# Stepwise changes to a nanobody designed against an acyl-CoA synthetase

The target is an acyl-CoA synthetase from Alphaproteobacteria, and the sequence used may represent a single domain of it.

Target sequence: MAKLHELAKVIRSKNAGALLLTLDIMFDNEEAYRTVFDSGVLSPRKIASLYNLSDNQVEIIAFEVALAIKITIPRHTTAGSPGDSDVYGAQQHAPLLDLEITSG

Starting nanobody (VHH) sequence: QVQLQESGGGLVQPGGSLRLSCAASGSSLSDFIVGWYRQAPGKQREPVAISMRGGGTHYAEPVKGRFTISRDNAQNKVYLQMNSLKPEDTAVYYCWLYGPRTDEESWGQGTQVTVSS

In silico complex, binder last:
Amino acid sequence: MAKLHELAKVIRSKNAGALLLTLDIMFDNEEAYRTVFDSGVLSPRKIASLYNLSDNQVEIIAFEVALAIKITIPRHTTAGSPGDSDVYGAQQHAPLLDLEITSG
Amino acid sequence: QVQLQESGGGLVQPGGSLRLSCAASGSSLSDFIVGWYRQAPGKQREPVAISMRGGGTHYAEPVKGRFTISRDNAQNKVYLQMNSLKPEDTAVYYCWLYGPRTDEESWGQGTQVTVSS
């Protein structure tokens, strides 16, 4: 099994407005993209589990031509609020790094 | 381009209710995450509620349990039901759309809500 960070070129997060977080997963070759995408691991259920959300709060879009997958989810802490240790949302991708990819 | 028009604001006593509507034209709401923001005098615009395309919702802490966002994609409308209104809810309320595929956002012109005895 490979971990997501071993197959992806870039894994990052950022805010989309004050209540949304985007998670970008980008690959530098089609084989790595296909391995991750076709595995089905990046599903609403899995992402909801990792981020303590409901399945219907997770949106996943594949950009096949760009070899990228974009995940959009609600942010638990409003960006810039008093309890926010990551105002720009740049440090929220960590739960994805060690996600295991089951290849066929 | 998507155009947004809010309605339903007004003056209401504390503890009262209002329902805001936002009509969208120029595109289908089904392509968007939708939401409401508000801005009180002298303060920054702050988020209130969002509705994901798949039906999930999320609320800012001050309004949880009192406000409900909903959408009607067939009529191309977004709603905000506001119950148990407080003076601190006084603000201009803005409808907001976000296109997760394009990262584009659109804003309405705003509707005034005033909660006063």

The site comprised a target loop (Gly17, Ala18, Leu19) and neighboring strands bearing both nonpolar residues (Ala16, Leu20, Ile61, Phe63, Pro74) and charged ones (Lys14, Glu59, Lys70). Numbering is sequential along each chain and follows no antibody scheme.

All structures and outcomes were computed from modelled interfaces, and none was measured. Each variant was built on and compared with the incumbent, the best design up to that point.

## G54Y/D103W

Binder Gly54 in CDR2 grazed target Asn56 and Glu59, while Asp103 in CDR3 formed a salt bridge with target Lys70. The variant was predicted to bind far worse and could not be placed reliably. Added bulk or the loss of the charge pair may have been responsible.

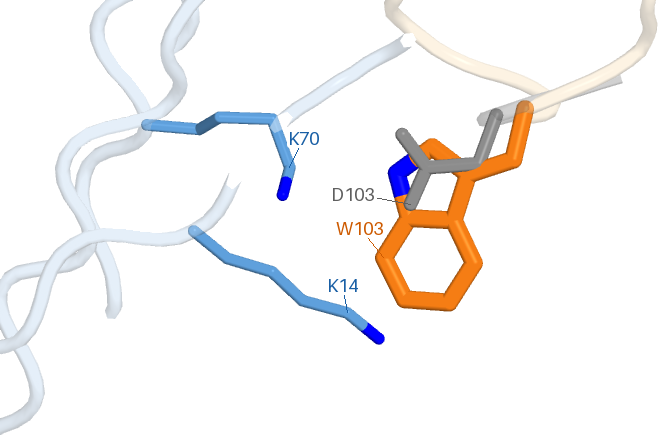
D103W near target Lys14 and Lys70, with the old side chain in gray, the new one in orange and target residues in blue. In every panel, a dashed line is a polar contact in that particular model; the discussion ignores those that don't recur across predictions.

## M52F

Met52 in CDR2 lay against target Leu20, Gln57, Glu59, Thr72 and Pro74. Phenylalanine was expected to reduce affinity. The ring no longer reached Glu59 or Thr72, and binder Tyr98 lost its hydrogen bond to target Lys70. A rigid ring probably followed this surface less well than flexible methionine.

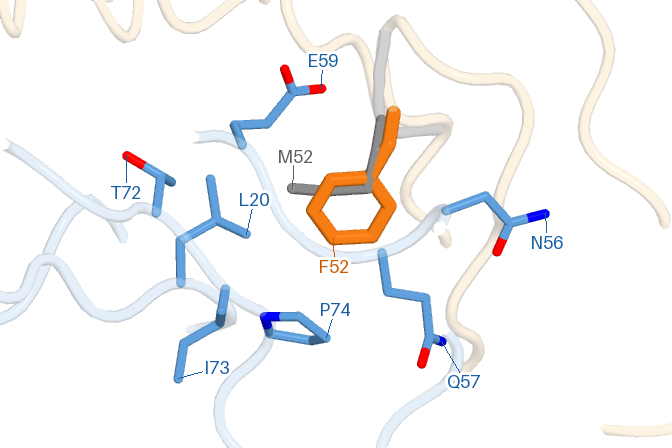
M52F among target residues including Leu20, Glu59, Thr72 and Pro74.

## M52F/R101Y

The same change at Met52 was combined with replacement of CDR3 Arg101, which rested on target Ile61 and Phe63. The pair was predicted to be severely damaging, and no dependable complex emerged. Since M52F alone cost less, R101Y probably added to the penalty.

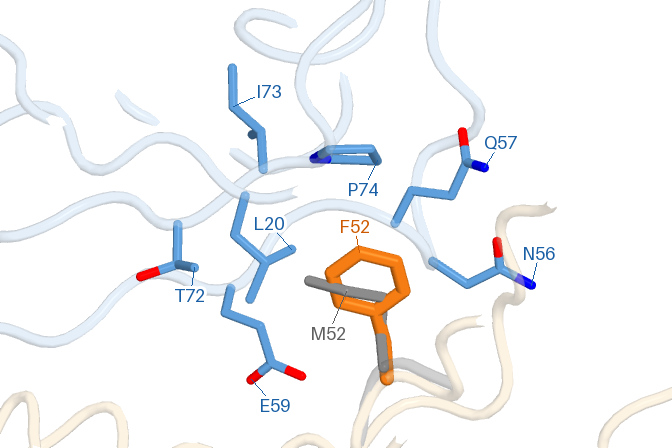
M52F beside target Leu20, Gln57, Glu59 and Thr72.

## I33R

Ile33 in CDR1 touched target Leu20 and Glu59. With arginine there, the nanobody was much less likely to bind, by the model, and its position became uncertain. Although Glu59 offered an opposite charge, a long, charged side chain may have been difficult to bury beside Leu20.

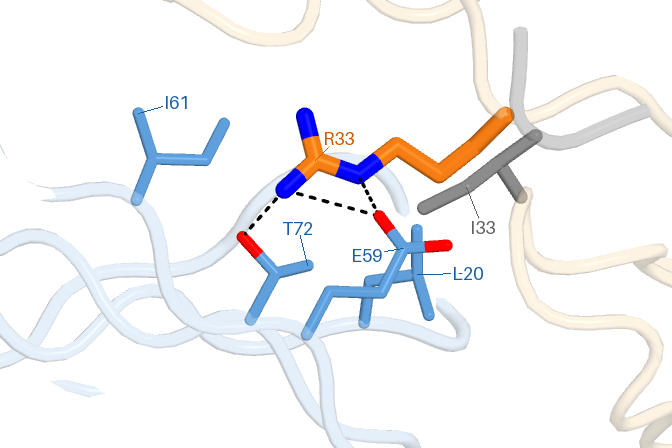
I33R with target Leu20, Glu59, Ile61 and Thr72.

## M52Y/D103Q

Tyrosine replaced Met52 on the target patch around Leu20 and Thr72, and glutamine replaced Asp103, the partner of target Lys70. Much weaker binding was predicted, without a trustworthy binding mode. Either the larger ring or the neutralized charge could have accounted for this.

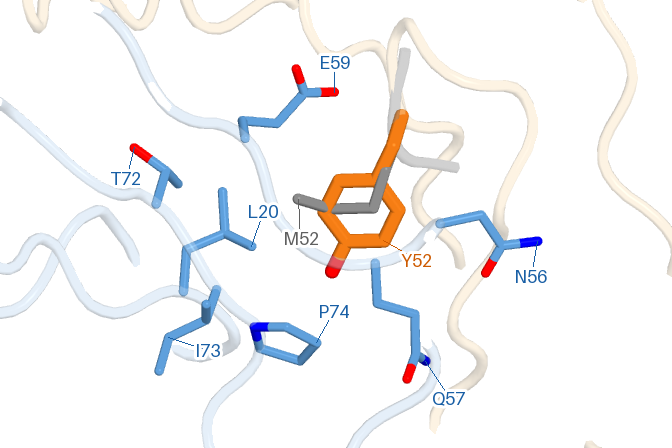
M52Y near target Leu20, Glu59, Thr72 and Pro74.

## I50E/R53L

In CDR2, Ile50 contacted target Leu19 and Leu20. Arg53 engaged target Glu59 through both a salt bridge and a backbone hydrogen bond. The variant was predicted to bind better and became the incumbent.

Glu50 retained the leucine contacts, reached target Gly17 and hydrogen-bonded to the backbone of Ala18 and Ala18's neighbor Leu19. Leu53 gave up the salt bridge, kept the backbone bond and met target Ile61. Nearby, binder Met52 exchanged target Gln57 and Pro74 for Ile73. A carboxylate suits exposed backbone NH groups in a loop, and leucine suits a nonpolar neighbor, so both changes may have contributed.

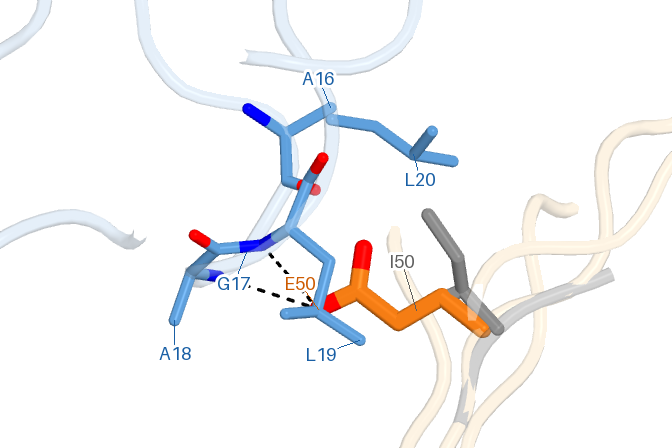
I50E at the target segment from Ala16 to Leu20, with the old binder superposed on the new pose.

## E50F/M52H

Binder Glu50 held the backbone of the target loop, and Met52 now touched target Leu20, Glu59, Thr72 and Ile73. Changing both was expected to reduce affinity sharply, and the model settled on no clear arrangement. Phenylalanine cannot reproduce the glutamate's hydrogen bonds, and histidine may have fitted the methionine site poorly.

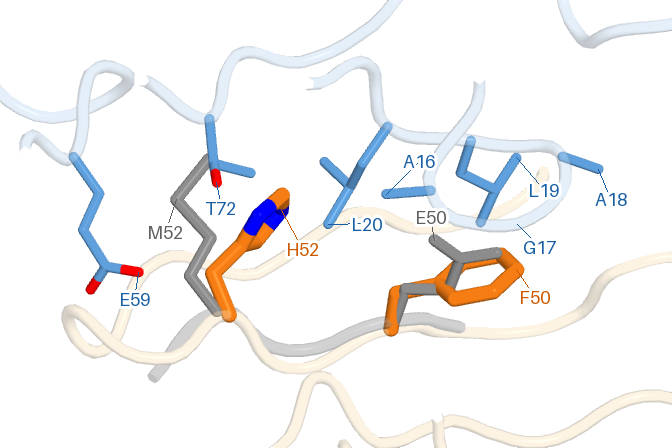
E50F and M52H near target Ala18, Leu19, Leu20 and Thr72, with the variant superposed on the earlier pose.

## Y98F

Tyr98 in CDR3 contacted target Ala16 and, in this incumbent, no longer bonded to Lys70. Removing its hydroxyl was predicted to be tolerated, with no clear gain, and the incumbent stayed. Phe98 preserved the Ala16 contact, suggesting that the ring was sufficient. Elsewhere, binder Asp103 reached target Lys14 and Leu53 left target Ile61.

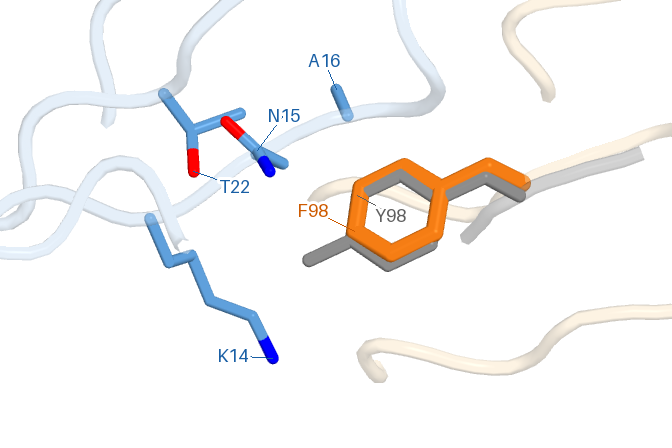
Y98F with target Lys14, Asn15, Ala16 and Thr22.

## E50F/W96I

Glu50, bonded to the target loop, was changed along with CDR3 Trp96, which covered target Ala16 and Gly17. The model rated this variant far less likely to bind and could not position it with confidence. The loop presumably lost both a polar partner and a broad aromatic cover, although the two effects were not separated.

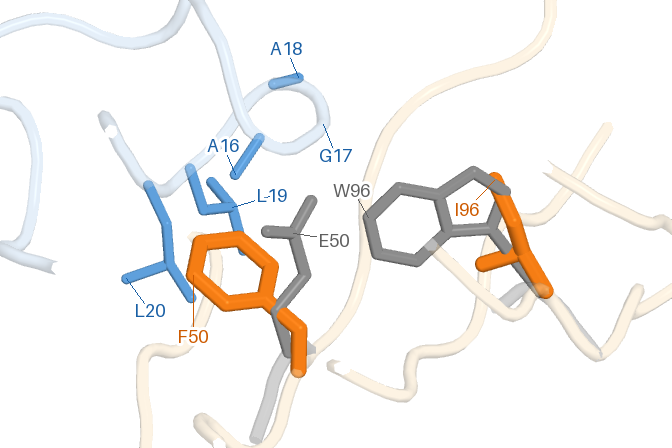
E50F and W96I beside target Ala16 through Leu20, with the variant superposed on the earlier pose.

## I33F/H58Y

Binder Ile33 touched target Leu20, and His58 in CDR2 lay against target Leu19, Leu20 and Pro74. Together the changes were expected to enhance affinity, and both were carried forward.

Phe33 contacted target Ala16 and Thr72 instead of Leu20, while Tyr58 kept Leu20 and Pro74. Binder Asp103 came against target Lys14 but also close to the like charge of Asp24. The larger rings may have covered the largely nonpolar surface more fully, though neither change was tested alone.

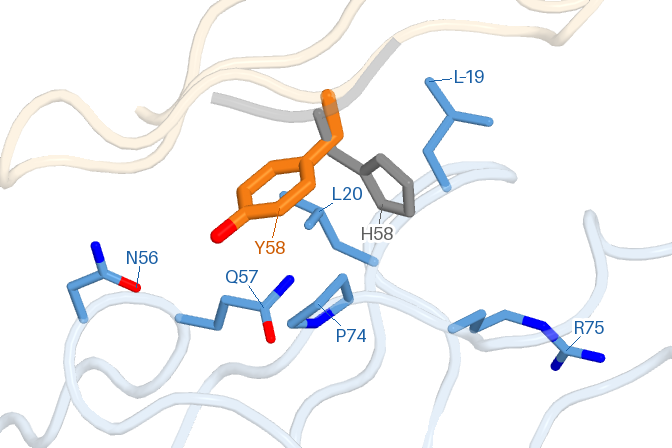
H58Y near target Leu19, Leu20 and Pro74.

## E50L/Y59V

Binder Glu50 hydrogen-bonded to the backbone of target Ala18 and Leu19, whereas binder Tyr59 in CDR2 only brushed Leu19. The combination was predicted to be highly damaging and yielded no credible complex. Loss of the glutamate's bonds was a plausible cause, but Tyr59 may also have supported the nanobody's own structure.

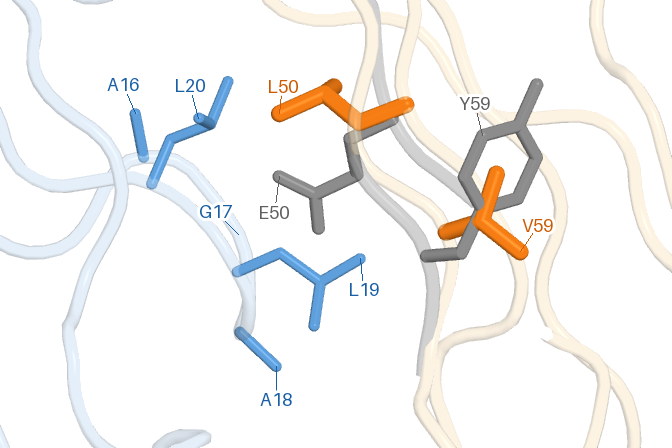
E50L and Y59V near target Ala18, Leu19 and Leu20, with the variant superposed on the earlier pose.

## E50I/Y98F

Glu50 on the target loop was returned to isoleucine, and Tyr98, next to target Ala16, became phenylalanine. This variant was predicted to bind far worse.

The nanobody shifted, leaving Ile50 against target Leu19, Leu20 and Pro74 without the backbone bonds, and Phe98 against Ala16, Gly17 and Leu20. Framework Tyr37 also lost its hydrogen bond to the backbone of target Ala18. Because Y98F had been neutral in an earlier background, E50I was the likelier cause, which suggested that Glu50 kept the binder in register.

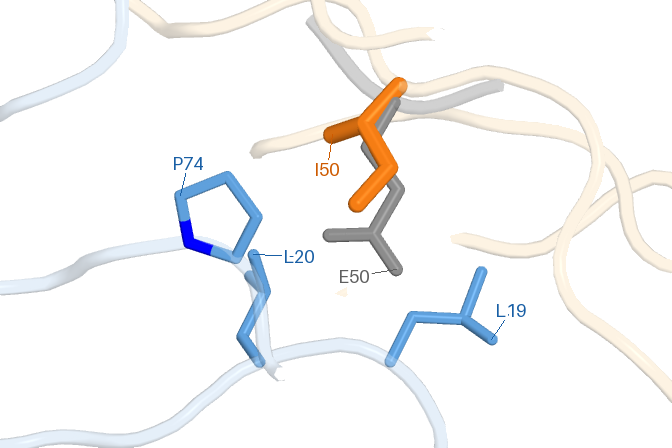
E50I with target Leu19, Leu20 and Pro74, with the old binder superposed on the new pose.

## L53R/Y58H

Binder Leu53, beside target Ile61, and Tyr58, over target Leu20 and Pro74, reverted to their starting identities. Lower affinity was expected for this pair. Arg53 restored the salt bridge with target Glu59 and still touched Ile61, and His58 kept the tyrosine's partners, but binder Pro100 lost its backbone bond to target Lys70. These contacts did not clearly explain the decline, though regaining the salt bridge evidently did not prevent it.

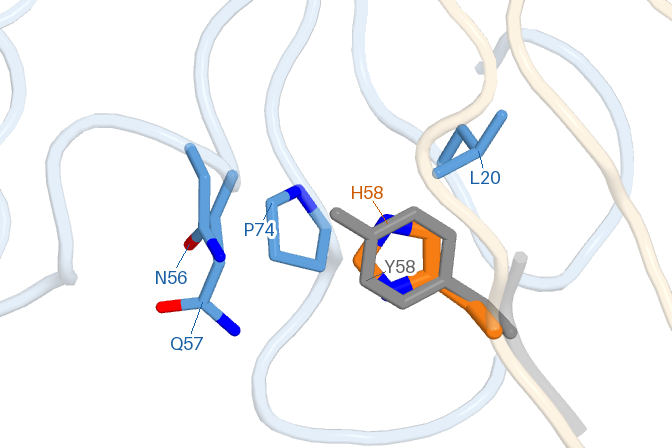
Y58H with target Leu20, Asn56, Gln57 and Pro74.

## W96N/R101L

In CDR3, Trp96 lay over target Ala16 and Gly17, and Arg101 leaned on target Phe63. The variant was much less likely to bind, by the model, and its placement was unresolved. Asparagine offers little of tryptophan's flat surface, and leucine lacks the reach and charge with which arginine can engage an aromatic ring. Either loss may have mattered.

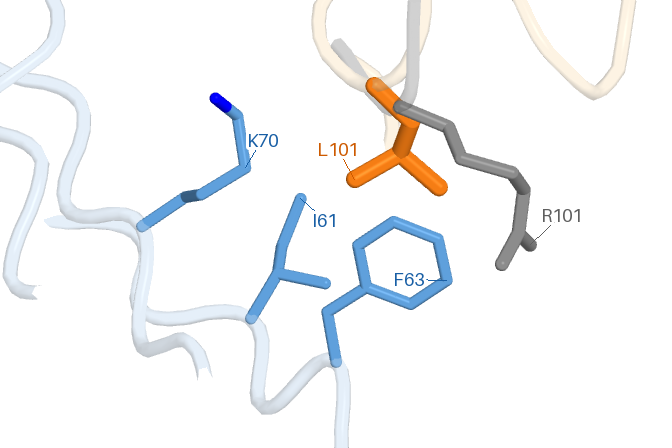
R101L near target Ile61, Phe63 and Lys70.

## R101S/E105P

Arg101 contacted target Phe63, while Glu105, also in CDR3, made only marginal contact with target Gly17. A large drop in affinity was predicted, with no well-defined complex. Serine was probably too short to reach Phe63, and proline could have distorted the CDR3 backbone.

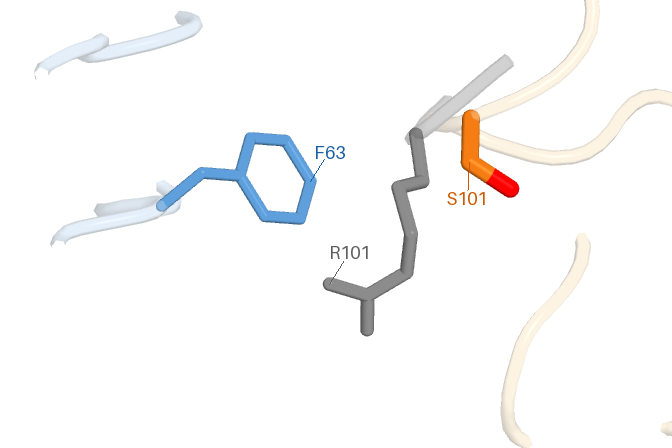
R101S and target Phe63, with the variant superposed on the earlier pose.

## M52Y

Binder Met52, lying among target Leu20, Glu59, Thr72 and Ile73, was this time changed to tyrosine on its own. The change was predicted to be strongly damaging, and the model found no reliable fit. As with phenylalanine, the likely difficulty was a rigid ring in a space better suited to a slender, flexible side chain.

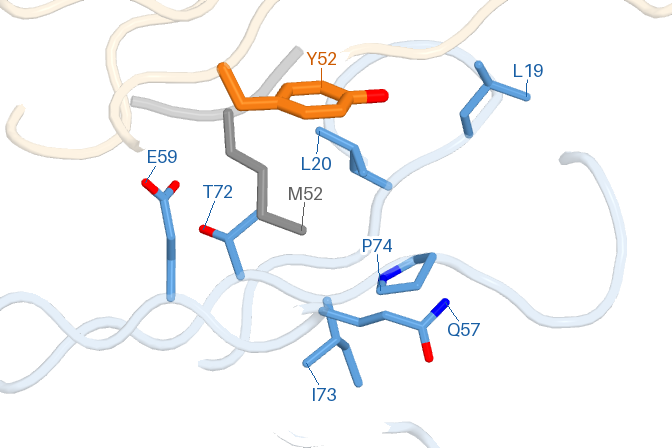
M52Y among target residues including Leu20, Glu59, Thr72 and Ile73.

## P100V

Pro100 in CDR3 touched target Ile61, and its backbone hydrogen-bonded to target Lys70. Valine was predicted to be advantageous, and this variant became the incumbent. Val100 only skimmed target Phe63 and Lys70, and binder Asp103 lost a salt bridge with target Lys14. The contacts therefore did not explain the gain. Releasing proline's backbone constraint may have let CDR3 settle more favorably.

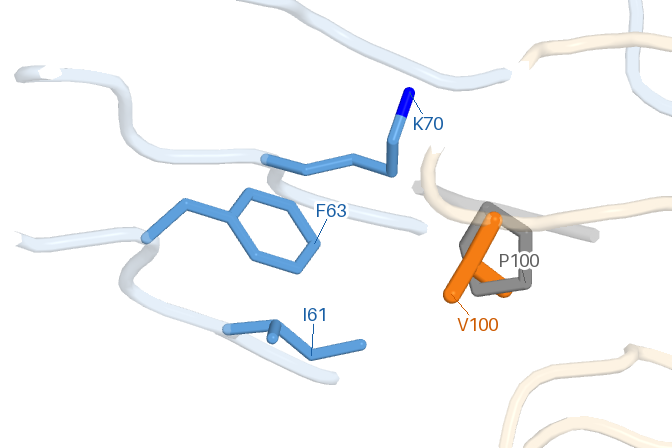
P100V with target Ile61, Phe63 and Lys70.

## G54N

Binder Gly54 made a backbone hydrogen bond to target Glu59. Asparagine left predicted binding essentially unchanged and was not adopted. Asn54 kept that bond and added side-chain contact with Glu59, so the position appeared to accommodate a modest side chain without benefiting from it.

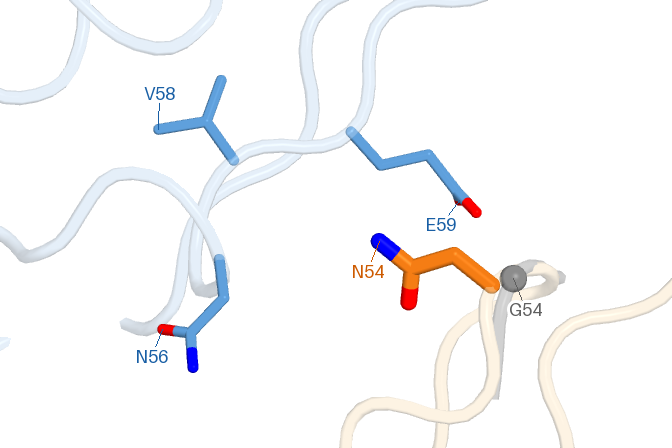
G54N with target Asn56, Val58 and Glu59.

## The final design

The best design overall was the P100V variant, which carried I33F/I50E/R53L/H58Y/P100V relative to the start. It was predicted to bind far better than the starting nanobody, and its interface was modelled with confidence.

Final nanobody sequence: QVQLQESGGGLVQPGGSLRLSCAASGSSLSDFFVGWYRQAPGKQREPVAESMLGGGTYYAEPVKGRFTISRDNAQNKVYLQMNSLKPEDTAVYYCWLYGVRTDEESWGQGTQVTVSS

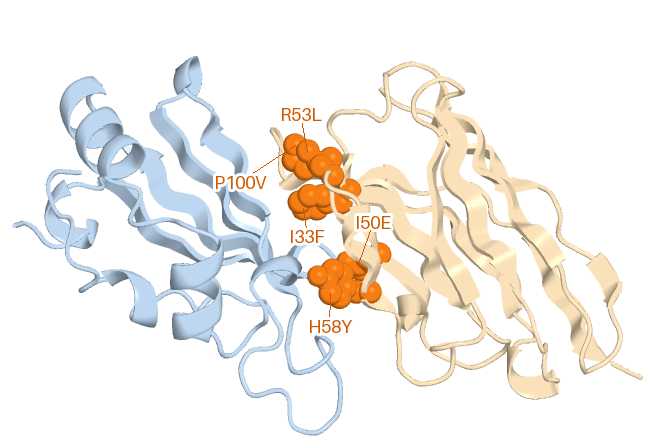
The whole final complex, with the target in pale blue, the binder in pale orange and side chains that differ from the start as orange spheres.

## What the predictions favor at this site

The predictions favored polar recognition of the target's Ala18–Leu19 backbone, surrounded by nonpolar contact. Binder Glu50 and framework Tyr37 supplied the hydrogen bonds, with Pro47 alongside. Flexible methionine was preferred at binder position 52, against target Leu20, Glu59, Thr72 and Ile73. Binder positions 53 and 54 held target Glu59 through their backbones, so leucine could serve at 53 without a salt bridge.

Aromatic binder residues covered the rest of the patch: Phe33 on target Ala16 and Thr72, Tyr58 on Leu20 and Pro74, Trp96 on Ala16 and Gly17, and tyrosine or phenylalanine at 98 on Ala16. Valine was favored over proline at 100. Binder Arg101 met target Phe63, and Asp103 formed salt bridges with target Arg12 and Lys70 despite the nearby Asp24.

The clearest changes to avoid were rings at binder position 52, arginine at 33 and, once Glu50 was established, nonpolar residues at 50. Every variant that replaced Trp96, Arg101 or Asp103 was also predicted to bind far worse. Each included a second change, however, so the case for keeping those residues was less direct.